A tryptophan carried on a loop, with leucines and a phenylalanine nearby, is the landmark of this site on a globin-like protein from the house dust mite Dermatophagoides farinae. The binder is a nanobody of 114 residues, numbered sequentially along the chain and not by an antibody scheme. Every structure and outcome here is a computed prediction of the interface, and none comes from the bench.

Target sequence, possibly one domain of the protein: MQMMNNTFEEFNEEELQSLRIQWDKIVHYRHECFGLKLFLRLLDLHPEYLCLFGFTWDEFDYHETARLRAHGINVMYMLNMLFDNLNDMDMIDELICKLIRLHLMRGIQKSWFDDICEPFETVLREFSQKLNIEHPEFIRKAFMFVKNRMQLLYDDNMAQVLLDQSSDISETY

Starting nanobody: QVQLQESGGGLVQAGGSLRLSCAASGSDISNDLAGWYRQAPGKQREFVAISFGRLTGYAGSVKGRFTISRDNAKNTVYLQMNSLEPEDTAVYYCNVPEVKDDYWGQGTQVTVSA

Predicted starting complex, target first:
């Protein structure tokens, strides 16, 4: 029936269940934070992002280290929210738009979404081996789906951010 | 759990050099942020140097004199300290900051005599 096509199903229920179980292993691994490792790998390959995220090398005291750790938590939080909502296209698009807007306010350009791919693959491979992740390809698929959707929505969100900046409405902190 | 063990401290005359070592065990720190901090008597612990991947950072007071480096095969982080000054006298700590755990070594004393 045509109404059965109203839901876009990129992921079937078995994929979503496996993804949730395996991703939870990564999220709850107590010795390392996937989000922090991902961000550090990005900075290693693309050090030009350091200042866009408000970090400096010359005064990297304990406060700067705490900011890095907190950013790693924020990365994990965003990935987890995205991966929890893969079956809800409207929710996913809102989360993606919020992420795009945050990066635009920092001056991060569209190339970021391509630049993050190799860091993600590297960290996923390391965690997968360490934690014996089953079906890491489902996690990769989820990431690539989100990344491709981000690229699709990027230009529309740039125009909206420019229109909305006159109101300066803050998001949650 | 990561366990950190510093070595290489000691007494040195001004202008001299020392190399500190921080050996990690319990986990591979090759792709971790690692750093050196120091604390002089009566002062707060202060940043000295940090490393992750190819990236390094230094406090302004040590830039050009100190070099952080790694030997990933030995799971060890180093601090080469050249042109030492009496103001560099402190206990030096190795640190591997993580989200849930903030790992520190026991510290190694560096004393620079005039």
């Amino acid at each position: 029936m045509q109404m059965m096509n109203n839901t876009f199903e990129e992921f079937n229920e078995e994929e979503l269940q496996s993804l949730r179980i395996q991703w939870d292993k990564i999220v709850h691994y107590r010795h390392e934070c996937f989000g922090l490792k991902l961000f550090l790998r990005l900075l290693d390959l693309h050090p030009e992002y350091l200042c866009l995220f408000g970090f400096t090398w010359d005064e990297f005291d304990y406060h700067e280290t705490a900011r890095l750790r907190a950013h790693g938590i924020n990365v994990m939080y965003m990935l987890n929210m995205l991966f929890d909502n893969l079956n809800d296209m409207d929710m996913i698009d809102e989360l993606i738009c919020k992420l795009i807007r945050l990066h635009l306010m920092r001056g991060i350009q569209k190339s970021w979404f391509d630049d993050i791919c190799e860091p993600f693959e590297t960290v996923l491979r390391e965690f997968s081996q360490k934690l014996n992740i089953e079906h890491p390809e489902f996690i990769r698929k989820a990431f690539m789906f989100v990344k491709n959707r981000m690229q699709l929505l990027y230009d529309d969100n740039m125009a909206q951010v420019l229109l909305d900046q006159s109101s300066d409405i803050s998001e949650t902190y | 759990q990561v366990q950190l063990q510093e070595s290489g401290g000691g007494l040195v005359q001004a202008g001299g050099s020392l190399r500190l070592s921080c050996a990690a065990s319990g986990s591979d720190i090759s792709n971790d942020l690692a750093g050196w901090y120091r604390q002089a008597p009566g002062k707060q612990r202060e940043f000295v140097a940090i490393s992750f991947g190819r990236l390094t950072g230094y406090a302004g007071s040590v830039k050009g004199r100190f070099t952080i480096s790694r030997d990933n095969a030995k799971n060890t982080v180093y601090l080469q300290m050249n042109s030492l000054e009496p103001e560099d006298t402190a206990v030096y700590y190795c640190n591997v900051p993580e989200v849930k755990d903030d790992y520190w070594g026991q510290g190694t004393q560096v004393t620079v005599s005039a």

The tryptophan is the target's W57. The starting nanobody brings CDR2 up to it and to the target's L40, L43 and D44, while CDR3 lies along the target's R30, E32, C33 and R69, and CDR1 reaches the surface between. Each variant is compared with the parent sequence, meaning the best design so far.

The L55→F mutant looks like an improvement in predicted binding. In CDR2, the leucine touches only the target's W57. The phenylalanine keeps that contact and also reaches the target's L43, P47 and L50, so the larger ring probably covers a hydrophobic patch that leucine leaves partly open. This edit joins the parent sequence.

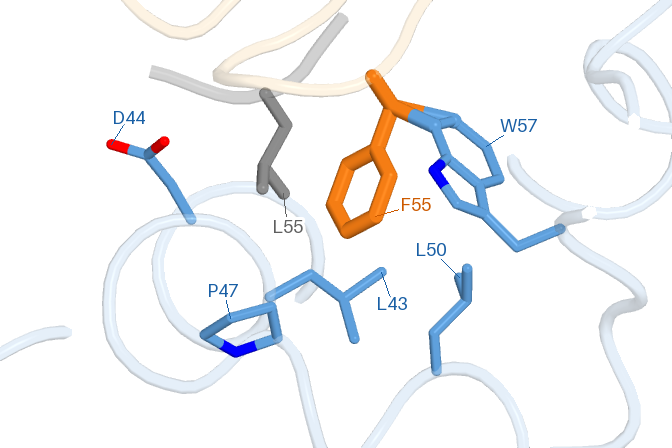
The L55→F edit beside target L43, P47, L50 and W57, with the old side chain gray, the new one orange and target residues blue. The close-ups each come from a single predicted structure, whose polar contacts are dashed; the discussion ignores those that don't recur across predictions.

For the P97→Q + V99→L variant, predicted affinity declines steeply. In the parent's CDR3, P97 rests against the target's T65 and R69, and V99 nestles among the target's C33, L36, R69 and I73. The variant cannot be placed on the target with confidence. Losing proline's rigidity or crowding the valine's niche could each be responsible, and the pair does not separate them.

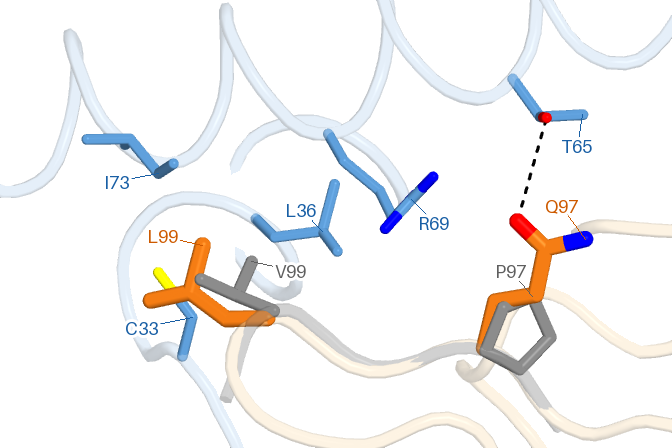
P97→Q + V99→L, with target C33, L36, T65, R69 and I73.

With F52→Y + R54→K, modelled binding drops sharply. The parent's F52, in CDR2, sits among the target's L40, L43, W57, F60 and L68, while its R54 hydrogen bonds to the backbone of target D44 and lies against P47. No reliable arrangement emerges for the variant. Both edits sound conservative, but a hydroxyl is costly to bury and lysine offers fewer hydrogen bond donors than arginine. Either could matter.

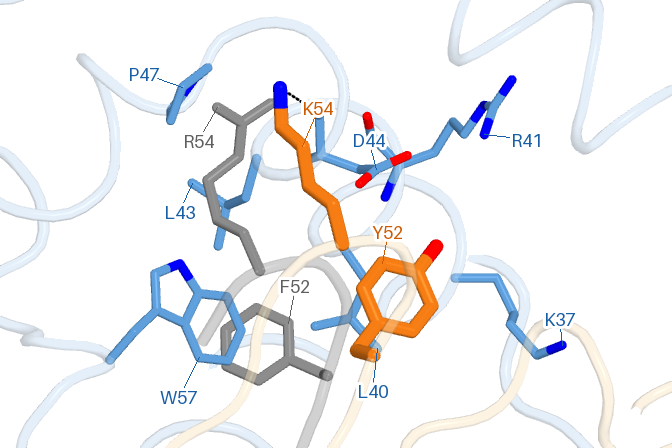
F52→Y + R54→K, with target L40, L43, D44, P47 and W57.

The F52→W mutant looks like a step backward in the prediction. Tryptophan retains the target's L40, L43 and L68 and picks up L50, but gives up W57 and F60. The bulkier ring seems to sit differently in this pocket, at the expense of its aromatic neighbors.

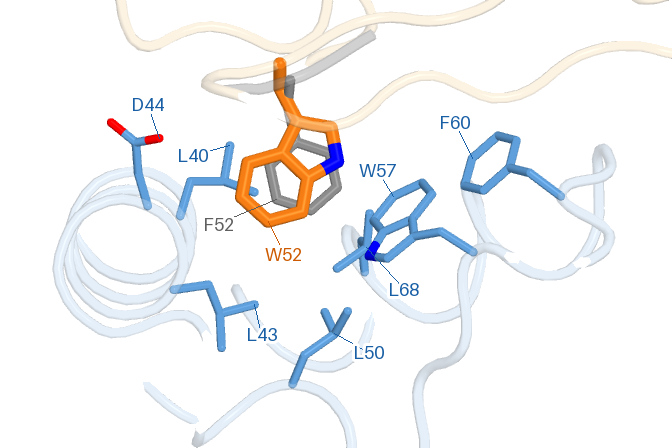
F52→W, with target L40, L43, L50, W57, F60 and L68.

For the K100→F variant, computed affinity holds steady. This CDR3 lysine lies along the target's R30 and hydrogen bonds to the backbone of target V27. Phenylalanine keeps only the R30 contact. A ring against arginine may repay the lost bond, but there is no net gain and the parent sequence keeps its lysine.

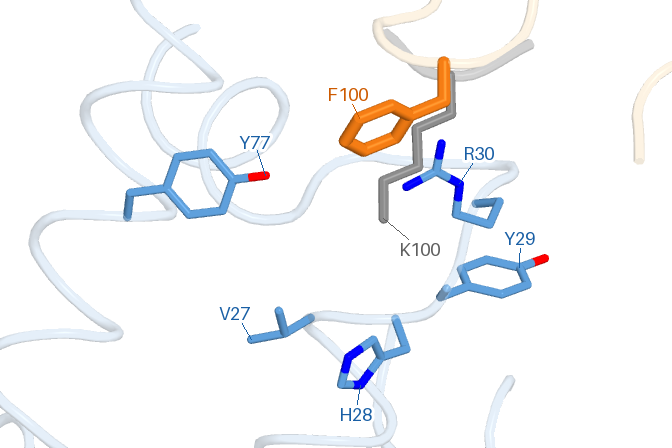
K100→F, with target V27, Y29 and R30.

With D28→E + D101→Y, binding holds steady, per the model. In CDR1, D28 has no consistent partner, and the longer glutamate approaches the like charge of target E126. In CDR3, D101 forms a salt bridge with target R30 and a hydrogen bond with target H31, whereas tyrosine lies against R30 and hydrogen bonds to it. The binder's K100 also loses its bond to the target backbone. Gains and losses may cancel, and neither edit is kept.

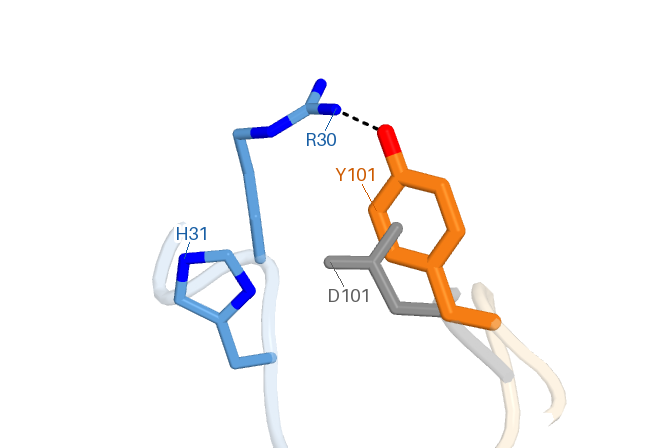
The D101→Y edit of this pair, with target R30 and H31.

The F52→L mutant looks like a wash in predicted binding. Leucine holds the target's L40, L43 and W57 but not F60 or L68. Its neighbors adjust: the binder's L33 and Y37 gain contacts around target F60 and D61, while its R54 and F55 lose some around target L43, P47 and L50. The pocket apparently accepts a smaller hydrophobe more readily than a larger one. F52 stays.

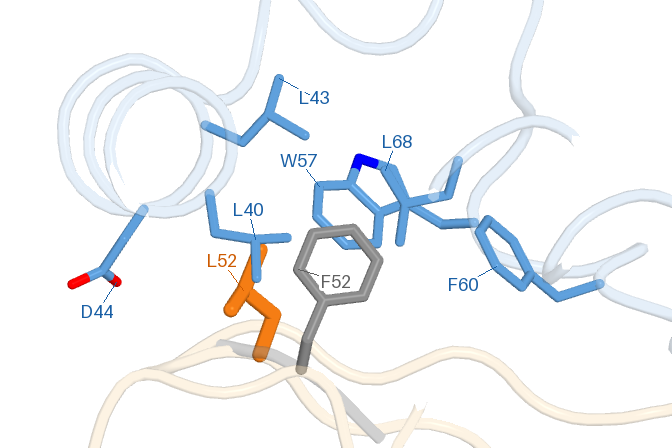
F52→L, with target L40, L43, W57, F60 and L68.

For the F55→L + E98→D variant, predicted affinity declines. Back at leucine, position 55 touches the target's L50 and W57 but loses L43 and P47, and the binder's R54 also leaves P47. In CDR3, aspartate reproduces the glutamate's contacts with target E32, C33 and R69. Undoing the earlier gain at 55 is the likeliest explanation, though a cost from E98→D cannot be excluded.

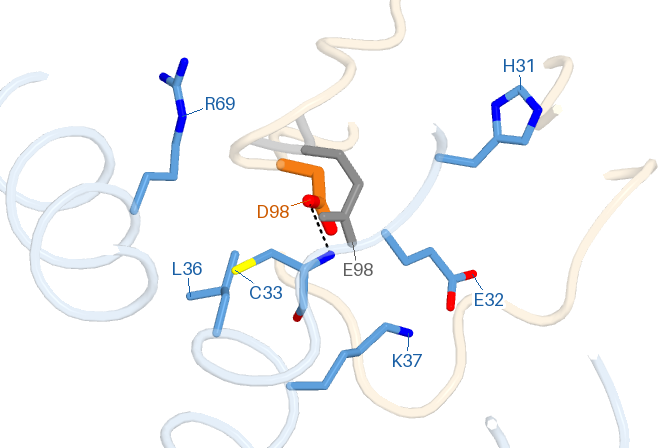
The E98→D edit of this pair, with target E32, C33, K37 and R69.

With P97→R, modelled binding falls a long way. The proline lies against the target's T65 and R69, and with arginine in its place the nanobody has no dependable position. A positive charge next to target R69 may be unwelcome. Since the earlier variant carrying glutamine here also fares badly, though, the loss of proline's compact, loop-stiffening ring is a plausible common cause.

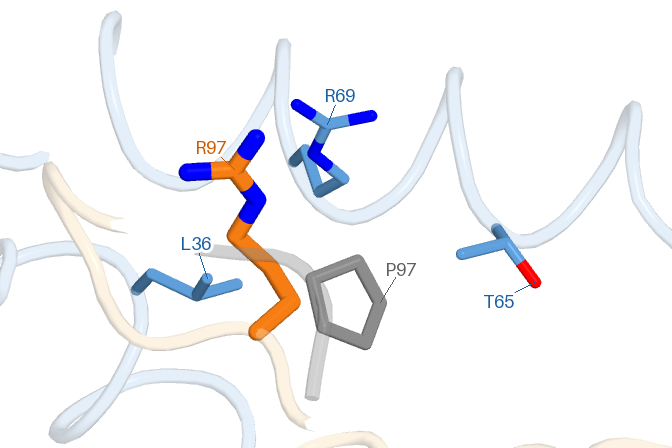
P97→R laid onto the parent's pose, with target L36, T65 and R69.

The E98→V mutant is predicted to be a step backward. Valine still touches target E32, and its main chain still bonds to target R69, but the hydrogen bond to the backbone of target C33 disappears. The binder's D101 also loses its bond to target H31, and a new salt bridge from its D102 to target R69 does not make up the difference. Glutamate and aspartate both reach the C33 backbone, which suggests this position needs a hydrogen bond acceptor.

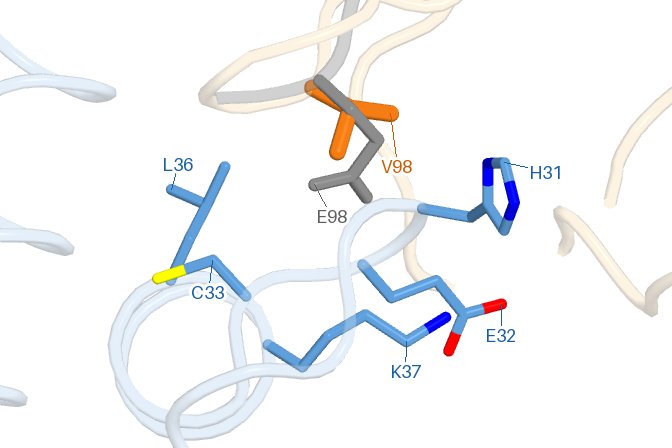
E98→V, with target H31, E32, C33 and K37.

For the K100→Y + D101→M variant, computed affinity improves. Tyrosine gives up the lysine's bond to the target V27 backbone but lies against both R30 and C33. Methionine trades the aspartate's salt bridge to target R30 and hydrogen bond to H31 for simple packing against H31. The binder's N31 also gains a bond to the backbone of target K37. Close packing may serve this edge better than exposed charges, although earlier variants with a ring at either position bring no gain. The credit belongs to the pair, and both edits enter the parent sequence.

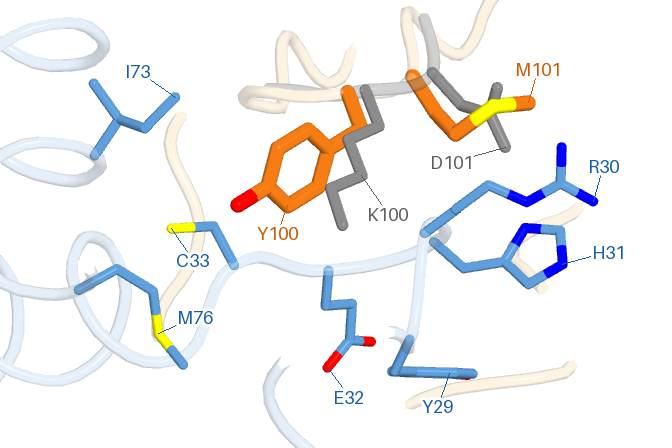
K100→Y + D101→M, with target R30, H31 and C33.

With R54→F, binding drops, per the model. The arginine residue makes hydrogen bonds with target D44, involving both partners' backbones, and rests against P47. Phenylalanine only grazes these two residues. The binder's F52 also loses target W57, and its N31 loses the bond to target K37. A long polar side chain appears to suit this acidic rim better than a rigid ring.

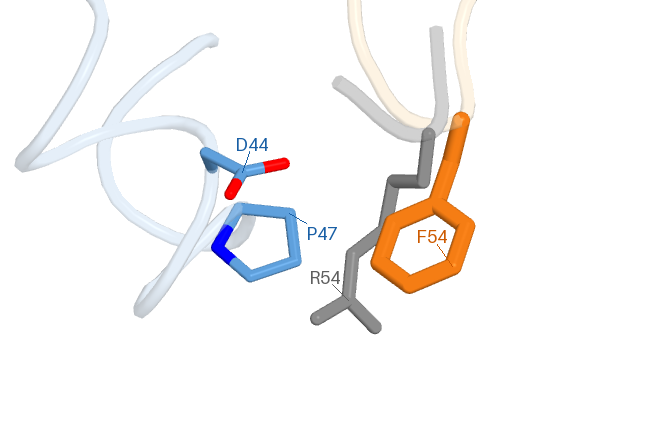
R54→F, with target D44 and P47.

The D32→F mutant looks like an improvement in modelled binding. This CDR1 aspartate has mixed company: a salt bridge with target K37, but the like charge of target E32 close by. Phenylalanine packs against both side chains. The binder's E98 now forms a salt bridge with K37, while its S27 loses a hydrogen bond to target E32. The edit probably removes a repulsion and adds packing while still leaving the lysine a partner. It is carried forward.

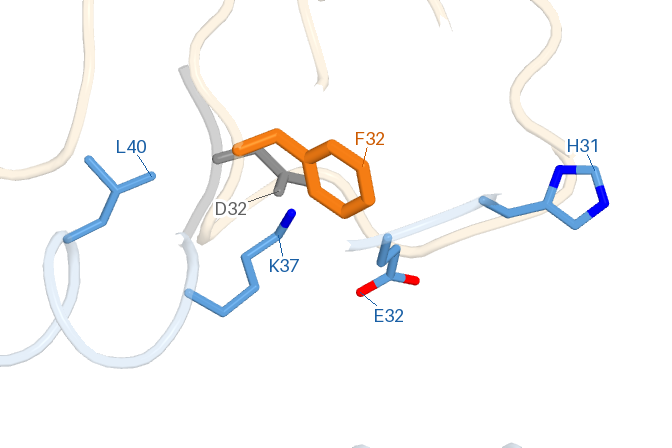
D32→F, with target H31, E32, K37 and L40.

For the R54→L + T56→I variant, predicted affinity declines. Leucine touches the target's P47 and W57, but the main-chain hydrogen bond from position 54 to target D44 is gone. Position 56, also in CDR2, merely shifts from brushing target W57 to brushing F60, and the binder's L33 loses target L40. The loss at D44 echoes R54→F, although the isoleucine may share responsibility.

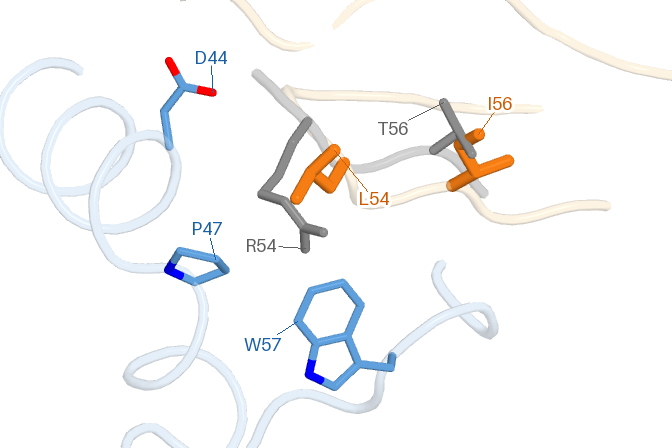
R54→L + T56→I, with target D44, P47 and W57.

With G53→R + Y103→L, computed binding drops heavily. The parent's G53, in CDR2, just skims target D44, and its Y103, in CDR3, hydrogen bonds to both the side chain and backbone of target H31. The model finds no convincing placement for the variant. Arginine may not fit where glycine turns the loop, and leucine cannot make tyrosine's side-chain bonds, but the two effects are not separable here.

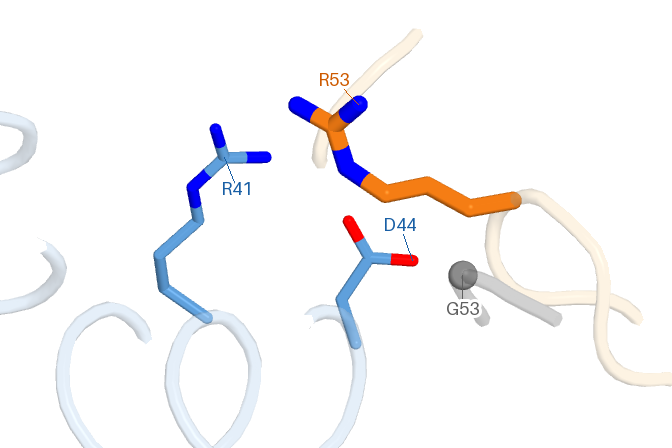
The G53→R edit of this pair, with target R41 and D44.

The V99→S mutant looks like a large step backward in the prediction. Serine still touches the target's C33 and I73 and adds a hydrogen bond to the R69 backbone, but loses valine's packing against L36 and R69. The binder's N31 also lets go of target K37. A new hydrogen bond seems poor payment for leaving a hydrophobic niche underfilled.

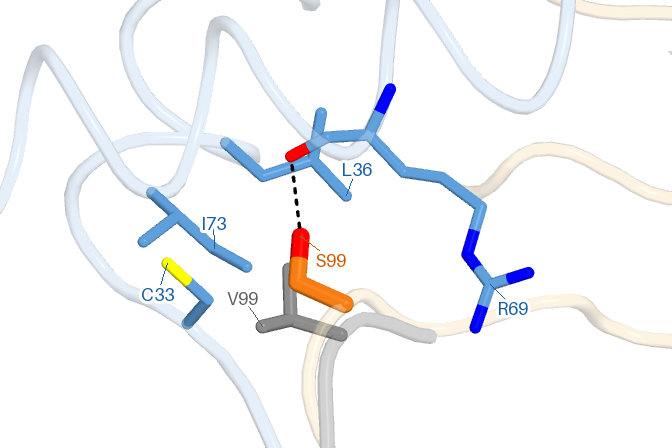
V99→S, with target C33, L36, R69 and I73.

For the L33→G variant, modelled affinity declines severely. This CDR1 leucine rests against the target's L40 and L68, which the binder's F52 also touches. With glycine, the complex is no longer predicted with confidence. Removing the side chain likely opens a cavity in the middle of the interface and may loosen the loop as well.

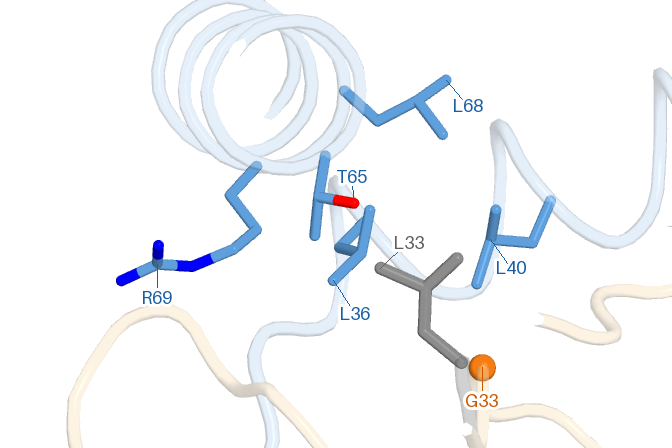
L33→G laid onto the parent's pose, with target L36, L40 and L68.

With F32→L + Y100→H, binding drops, per the model. Leucine keeps target K37 but loses target E32, while histidine lies against target R30 as tyrosine does. The binder's E98 and N31 lose their salt bridge and hydrogen bond to K37, against a restored bond from its S27 to target E32 and a contact from its M101 to target H31. The visible losses cluster around position 32, but neither edit is tested alone.

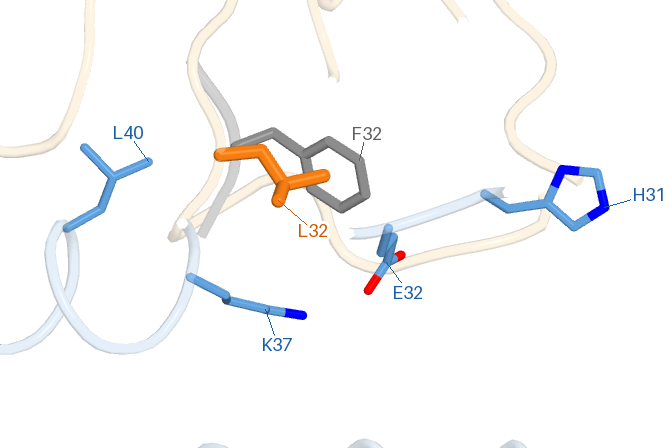
The F32→L edit of this pair, with target H31, E32, K37 and L40.

The best design overall carries D32→F + L55→F + K100→Y + D101→M. It is predicted to bind far better than the starting nanobody, with a confidently modelled interface.

Final nanobody: QVQLQESGGGLVQAGGSLRLSCAASGSDISNFLAGWYRQAPGKQREFVAISFGRFTGYAGSVKGRFTISRDNAKNTVYLQMNSLEPEDTAVYYCNVPEVYMDYWGQGTQVTVSA

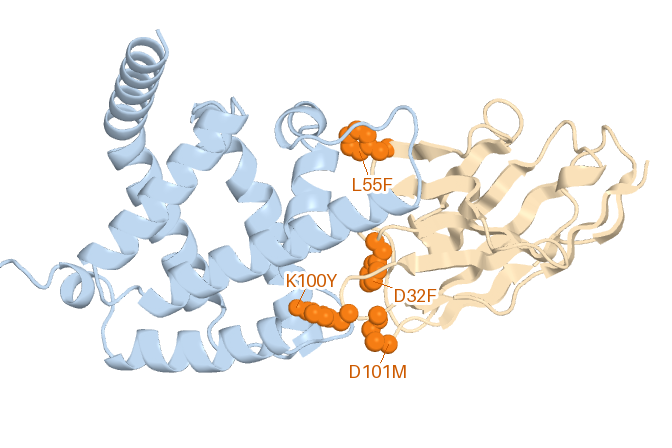
The whole final complex, with the target pale blue, the binder pale orange and the side chains that differ from the start as orange spheres.

For this target, the predictions favor a well-fitted hydrophobic center. The binder's L33 and F52 cover the target's L40 and L68, and its F55 spreads across L43, P47, L50 and W57, with leucine tolerated at 52 but less favorable at 55. In CDR3 they favor proline at 97 and valine at 99, the latter filling the niche by target L36 and I73. The binder's Y37, F47 and I50 meet the target's F60 to Y62 stretch but are never varied.

Around the rim, they favor arginine at binder position 54 beside target D44, an acidic side chain at 98 to reach the target's C33 backbone and K37, and phenylalanine at 32 across target E32 and K37. Y100 and M101 are favored as a pair near target R30 and H31, and G53 and Y103 are safest left alone. The predictions argue against enlarging binder position 52 to tryptophan, stripping the side chain from 33, putting a small polar residue at 99, replacing the proline at 97, or trading the hydrogen bonds at 54 and 98 for hydrophobic side chains.